# A two-helix minibinder on a DUF1499 protein

The surface covered by this minibinder consists of a helix with charged side chains, a few strand residues and the loops around them. It belongs to a DUF1499 domain-containing protein from Fulvimarina, and the sequence used may be just one domain of it.

Target: MGKRFKIFAAGLGLFGLAAAGTFYLLGPERVWRLAGDPDQGSVDWDAIERSPNPNDALACSVAACATPAEITLPLYDATPEELLKEADEIIRGGTLSGNVQRVDDGQDPNAKRYVVRTPLMGYPDTLNLGVRAVEGRAGLLLYSRSLLGRSDLGANRRRIQKIIDALRPKSLPEA

Starting binder: SIYHEVASFLISELERLERELREAREEGSEEAEEIEAEIDVLEPALEILRFVGIMIYVAKYLLD

Co-folded model of the target and the binder:
Amino acid sequence: MGKRFKIFAAGLGLFGLAAAGTFYLLGPERVWRLAGDPDQGSVDWDAIERSPNPNDALACSVAACATPAEITLPLYDATPEELLKEADEIIRGGTLSGNVQRVDDGQDPNAKRYVVRTPLMGYPDTLNLGVRAVEGRAGLLLYSRSLLGRSDLGANRRRIQKIIDALRPKSLPEA
Amino acid sequence: SIYHEVASFLISELERLERELREAREEGSEEAEEIEAEIDVLEPALEILRFVGIMIYVAKYLLD
Repeated sequence: MGKRFKIFAAGLGLFGLAAAGTFYLLGPERVWRLAGDPDQGSVDWDAIERSPNPNDALACSVAACATPAEITLPLYDATPEELLKEADEIIRGGTLSGNVQRVDDGQDPNAKRYVVRTPLMGYPDTLNLGVRAVEGRAGLLLYSRSLLGRSDLGANRRRIQKIIDALRPKSLPEA
Repeated sequence: SIYHEVASFLISELERLERELREAREEGSEEAEEIEAEIDVLEPALEILRFVGIMIYVAKYLLD
């Protein structure tokens, strides 16, 4: 291992420390805001414009969405209001890693929206929650999408799965 | 590429561990705590790898 390699490696190490220090001085929230608004807004559940990149995930109960979803959810033995309340408590109650901030204006009684920031890097993702009445039962809709990058490495799908797993006791069998 | 192979491996391992955690919790197994600890290591690793992916994309943009 030559002297030039050690100097090169030290230079990379110092650059990495400086970059990490700058990141923490500004904070992840300020840094990522340069990429855009972390609140990517509401969605039309019947006409979701999916990302051209592998950085979003959609889950819907049977017959609740017109848009193809990679996760099919059951119908729930609850009213839509009850399901929305339970899902909101799960989303804000520590089931999800990182920081969760509700960002919708509360005007739609069947929907809520959040910015979720990952615990280490603070990557901002937008999570849309919806409910619908389906033949006397409640359907659930979840759409999670990243602000940053071409690939989320499965983060949005894993987030949705955590929510689904926490709701499992309320799902209807075979529905 | 090496990046994509590492990413695919880590994603697959995390998904496997999450399935095993769900099963361990349903069975009441003491293994659940160990599985949670493994997930707690992999999730930050994937966040770091995602940052590397962003940097690769930015570098390609700047070299064009």

The binder has 64 residues, so higher numbers always belong to the target. All structures and effects here come from a prediction model, and real binding may differ. Each candidate is built on the current lead, the best design so far, and compared with it.

## Helix 1 and the middle of helix 2

The first candidate is R22K+R50Y. In binder helix 1, R22 forms a salt bridge with D165. In helix 2, R50 lies against Y123, D152 and L153, pairs with D125 and hydrogen-bonds to S146. Predicted binding is greatly reduced, and the model cannot place the binder reliably. Losing arginine's reach and hydrogen bonding at either site could be responsible.

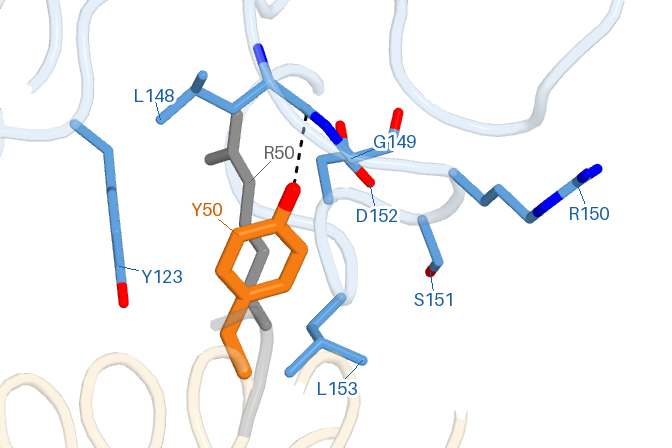
R50Y near target Y123 and L148 to L153, with the old side chain gray, the new one orange and target residues blue. Throughout, dashed lines are the polar contacts of just the one model drawn; some don't hold up in repeat predictions, and the text doesn't count them.

E43D+E47L+I48S alters helix 2, where E43 pairs with K162 and I48 rests on L120. Between them, E47 hydrogen-bonds to T118 and to the backbone of L120 and M121. The set is predicted to destabilize the complex severely. No dependable pose emerges, perhaps because polar and greasy contacts are disturbed together.

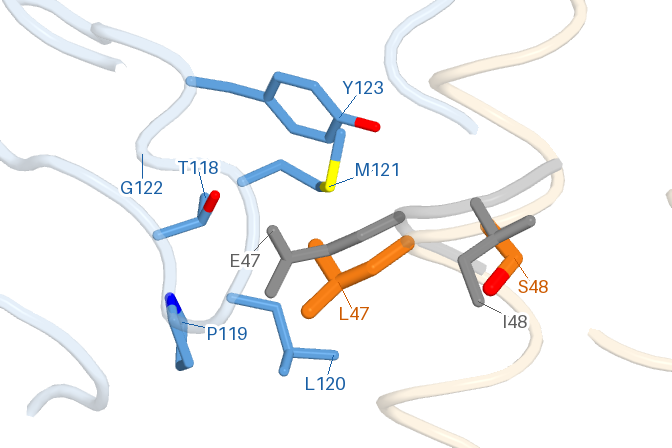
E47L and I48S beside target T118 to Y123.

I11A+L46F changes a residue on each helix, both touching L153. Predicted binding is reduced. F46 still meets L153, but A11 has no lasting contact, and the salt bridges from binder E15 and R22 disappear. Either a gap from alanine or crowding from phenylalanine might unsettle helix 1.

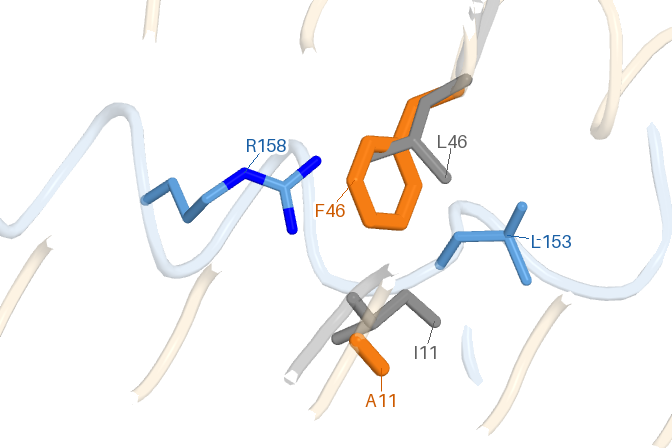
L46F and I11A with target L153 and R158.

In R22D+I48F, the partner of D165 becomes acidic and the residue on L120 becomes aromatic. The pair is predicted to destabilize the complex strongly. D22 puts a negative charge near D165, while F48 only grazes L120 and M121. Repulsion is a plausible cause, though the phenylalanine may contribute.

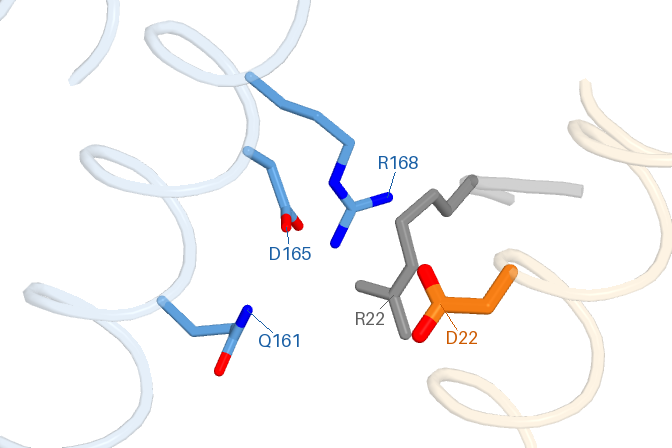
R22D with target Q161, D165 and R168.

H4D replaces a histidine early in helix 1 that makes no consistent contact with the target. Predicted binding is essentially unchanged. The aspartate also stays clear, which probably explains the indifference, and the starting design remains the lead.

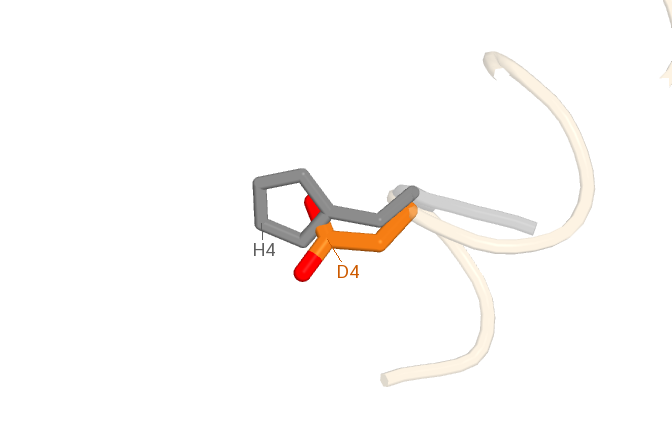
H4D, with no target residue near enough to be drawn.

## The R150 loop and the rim

I54E puts a carboxylate where isoleucine on helix 2 rests against G149. Predicted binding is improved, and this becomes the current lead. E54 keeps that contact and hydrogen-bonds to the backbone of R150, while binder R50 gains a bond to the backbone of S151. The loop's exposed backbone seems to reward a polar partner, even though the salt bridges from binder E15 and E26 are lost.

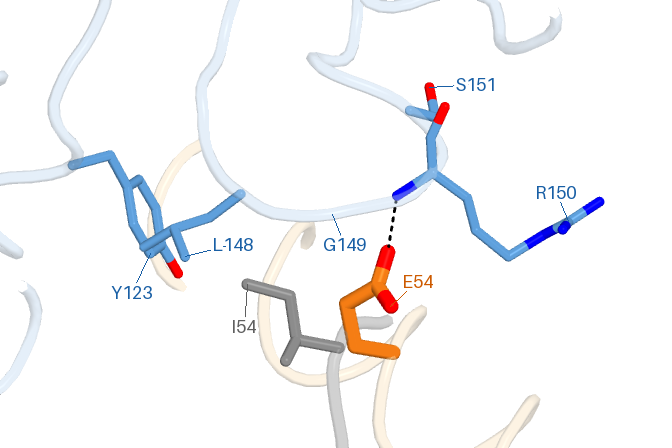
I54E beside target Y123 and L148 to S151.

I11M+P44M+Y57W replaces the residues lying on L153, L120 and R150, respectively. Together they are predicted to stabilize the complex, and all three are carried forward. Each retains its partner, and binder E43 gains a salt bridge with R158. Flexible methionines may fit the leucines better, tryptophan offers arginine a broader face, and removing proline may steady helix 2, but their shares cannot be separated.

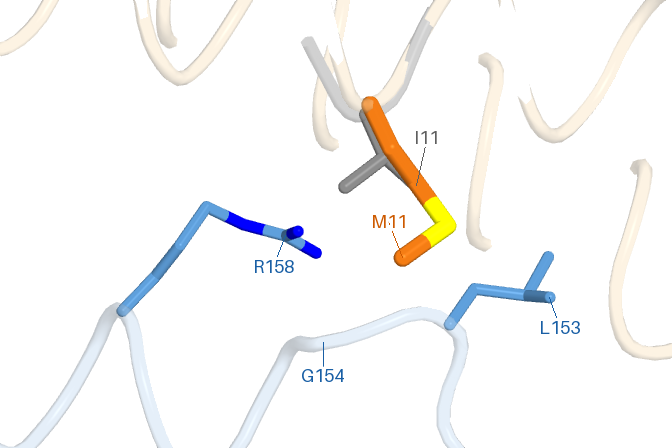
I11M with target L153, G154 and R158.

L14R+E47K introduces positive charges where L14 leans on R158 and E47 bonds to the T118 to M121 segment. Predicted binding is sharply reduced. The model finds no convincing arrangement. Arginine would be expected to repel R158, and lysine cannot accept hydrogen bonds as glutamate does.

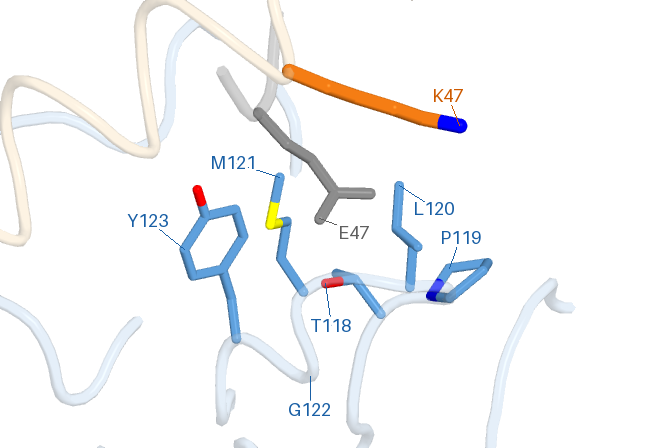
E47K beside target T118 to Y123.

E18L+E36R exchanges E18, which pairs with R157 and touches R158, and E36, a helix 2 residue with no regular partner. Predicted binding is improved, so both join the lead. L18 lies against R158 and K162, and R36 hydrogen-bonds to the backbone of G94. Leucine may suit the hydrocarbon stems of those basic residues, and arginine reaches an additional loop. Either could account for the gain.

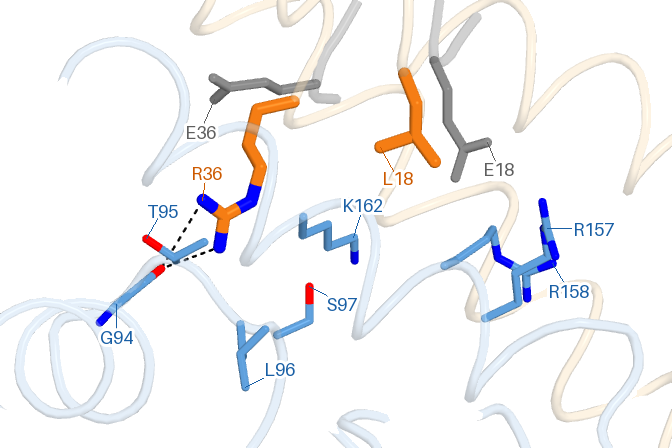
E18L and E36R with target G94 to S97, R157, R158 and K162.

## The loops on either side of Y123

E26V+M44K+R50F affects E26, paired with R168 in the current lead, M44 on L120, and R50, now bonded to the backbone of L148 and S151. The combination is predicted to destabilize the complex. V26 loses touch with the target, K44 lies on P119 and L120, and F50 sits against Y123 and the loop without hydrogen bonds. The missing polar contacts are a likely cost.

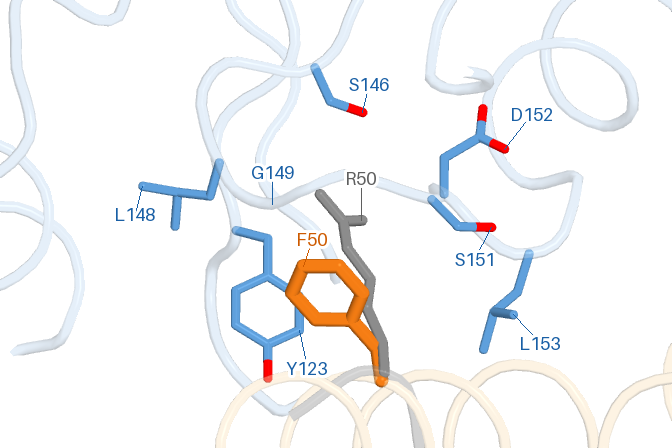
R50F among target Y123, S146, L148, G149 and S151 to L153.

M11Q+R22K+E47L changes the residues facing L153, D165 and the T118 segment. Here predicted binding is greatly reduced. Q11 adds a bond to the backbone of G154, but K22 makes no salt bridge with D165, and L47 touches T118, P119 and Y123 without hydrogen bonding. The new bond evidently cannot offset those losses.

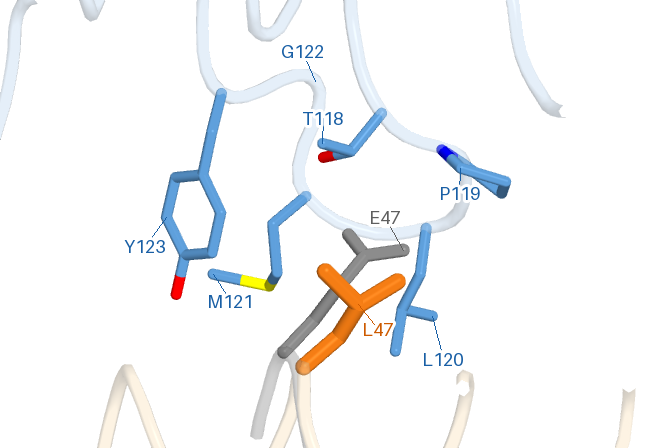
E47L beside target T118 to Y123.

R50Y alone tests the arginine that lies on Y123 and bonds to the L148 and S151 backbone. Predicted binding is reduced. Tyrosine still contacts Y123 and bonds to the backbone of G149, but binder E54 trades its backbone hold on R150 for a salt bridge, and binder L49 leaves L153. Arginine appears to seat this loop in a way the ring does not.

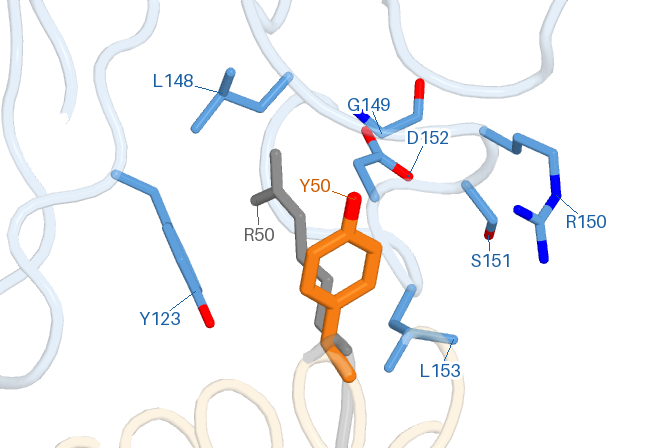
R50Y with target Y123 and L148 to L153.

L46Q+E47V+R50E replaces the leucine on L153 along with the residues bonded to the loops on either side of Y123. This candidate is predicted to destabilize the complex markedly. Its placement is too uncertain to read contacts from. Valine cannot supply glutamate's bonds, and E50 would bring a like charge toward D152, so several causes are possible.

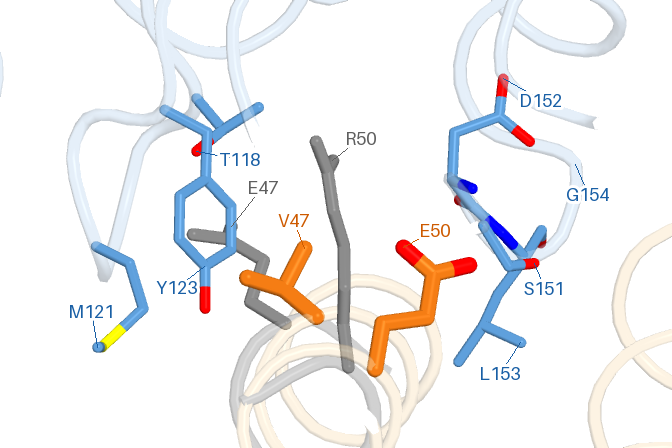
E47V and R50E, laid onto the earlier design's pose, with target T118, M121, Y123 and S151 to G154.

E47F changes only the glutamate bonded to T118 and the L120 and M121 backbone. On its own, it leaves predicted binding greatly reduced. The ring touches S97, T118 and P119 with no hydrogen bonds, and binder R36 and D40 release G94 and S97. Hydrophobic bulk seems a poor substitute for a carboxylate that satisfies the loop's backbone amides.

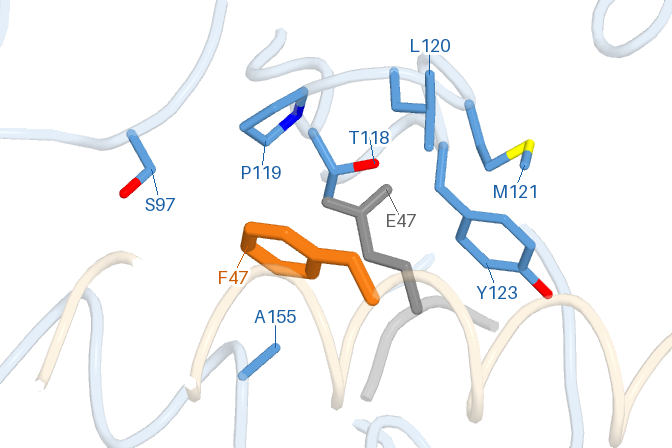
E47F with target S97, T118 to M121, Y123 and A155.

I39M+E47F combines that replacement with one at I39, which only brushes K162 from helix 2. Predicted binding is again much reduced. M39 is just as marginal, and F47 now lies on M121 and Y123, still without the glutamate's bonds. The phenylalanine probably explains the result, since it has a similar effect alone.

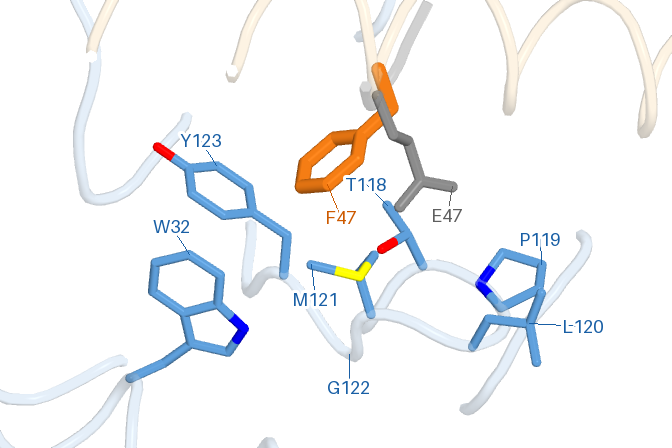
E47F near the target's W32 and T118 to Y123.

## The K162 flank and the neighbouring loops

I39F places a ring at that same lightly touching position beside K162. Predicted binding is about unchanged, and the lead keeps isoleucine. F39 settles against R158 and K162, but binder E43 loses its salt bridge with K162 and R50 loses its backbone bonds. The gains and losses may cancel.

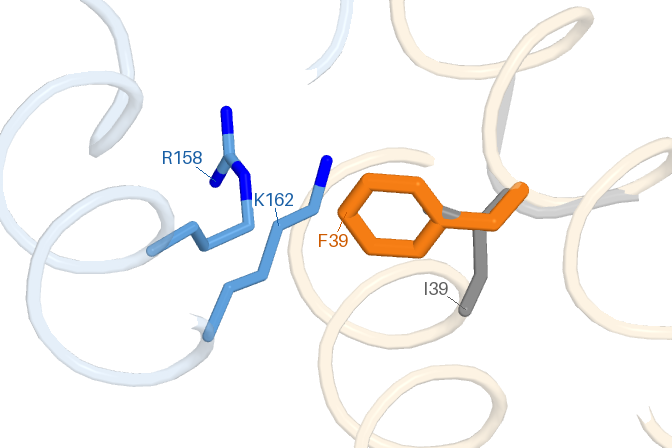
I39F with target R158 and K162.

E43A removes the helix 2 carboxylate that pairs with R158 and K162. The replacement is predicted to destabilize the complex. Alanine makes no sustained contact, and binder R36 lets go of G94. This basic patch apparently benefits from an acidic partner long enough to reach it.

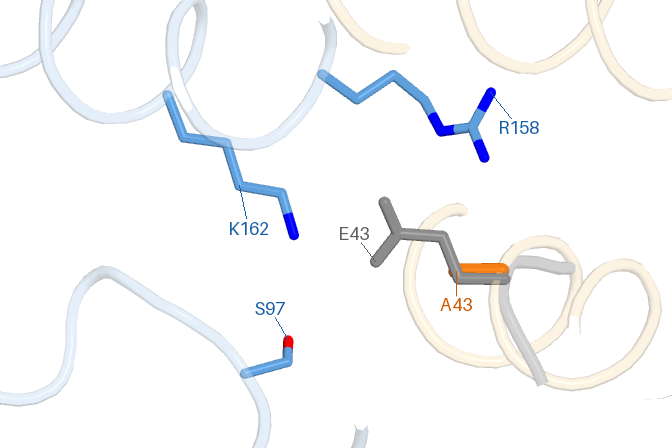
E43A with target S97, R158 and K162.

R36M+E43S+R50W replaces the residues engaging G94, the basic patch and the L148 to S151 backbone. Predicted binding is reduced by a wide margin. M36 and S43 both fall out of contact, while W50 lies against Y123, S146, S151 and D152 and keeps a backbone bond to S151. Several polar links vanish at once, so tryptophan cannot be singled out.

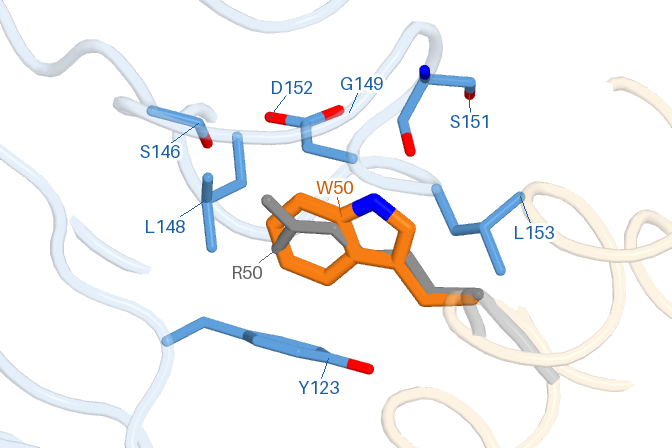
R50W among target Y123, S146, L148, G149 and S151 to L153.

E47Y offers a ring with a hydroxyl in place of the glutamate bonded to T118, L120 and M121. It is predicted to destabilize the complex strongly. Y47 touches T118 and P119 but forms no hydrogen bond, and binder D40 loses its bond to S97. A hydroxyl on a large, rigid ring probably cannot reproduce the carboxylate's geometry.

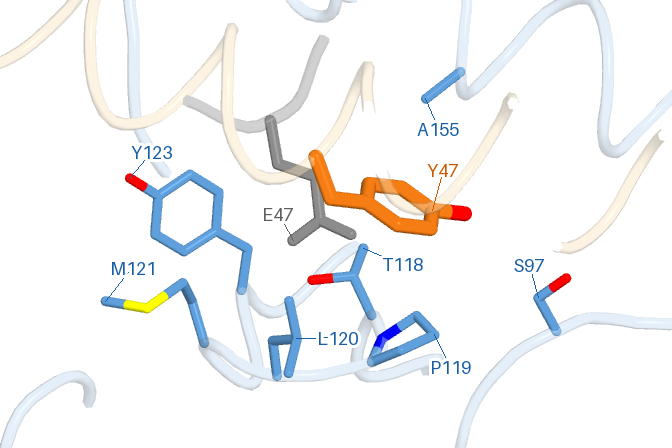
E47Y with target S97, T118 to M121, Y123 and A155.

## The assembled interface

The best design overall carries I11M+E18L+E36R+P44M+I54E+Y57W. Its predicted binding is greatly improved over the start, and its interface is modelled with confidence.

Final binder: SIYHEVASFLMSELERLLRELREAREEGSEEAEEIRAEIDVLEMALEILRFVGEMIWVAKYLLD

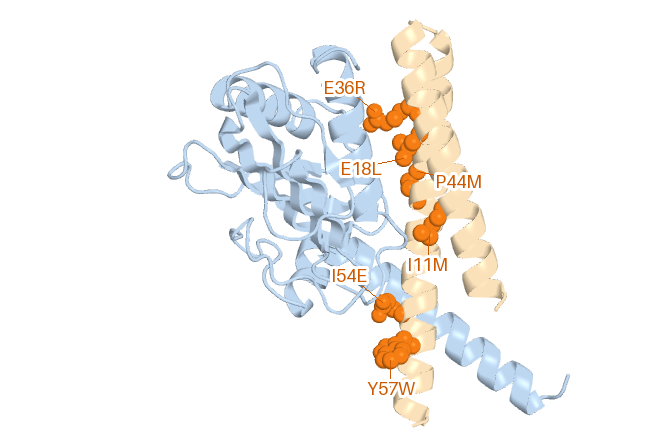
The whole final complex, with the target pale blue, the binder pale orange and side chains that differ from the start as orange spheres.

## What the target wants

The predictions favor a binder that satisfies the exposed backbone of the target's loops. Glutamate at binder position 47 matters most: every candidate lacking it has greatly reduced predicted binding, including those with phenylalanine or tyrosine as the only change. Arginine at 50 and glutamate at 54 suit the L148 to S151 loop, and glutamate at 43 complements R158 and K162. Each has support from a single replacement.

The remaining preferences rest on combined replacements or on contacts alone. The model favors hydrophobic side chains at binder positions 11, 46 and 49 around L153, at 44 and 48 on L120, at 51 on M121, and at 14 and 18 along R158. At the rim, the final design uses W57 against R150, R36 and D40 toward G94 and S97, and R22 and E26 opposite D165 and R168. Positions 4 and 39 tolerate the single changes tried without predicted benefit.

The predictions argue against trading the hydrogen-bonding side chains at 47 and 50 for rings, or shortening the acid at 43 to alanine. Less directly, they discourage placing like charges opposite D165 or R158.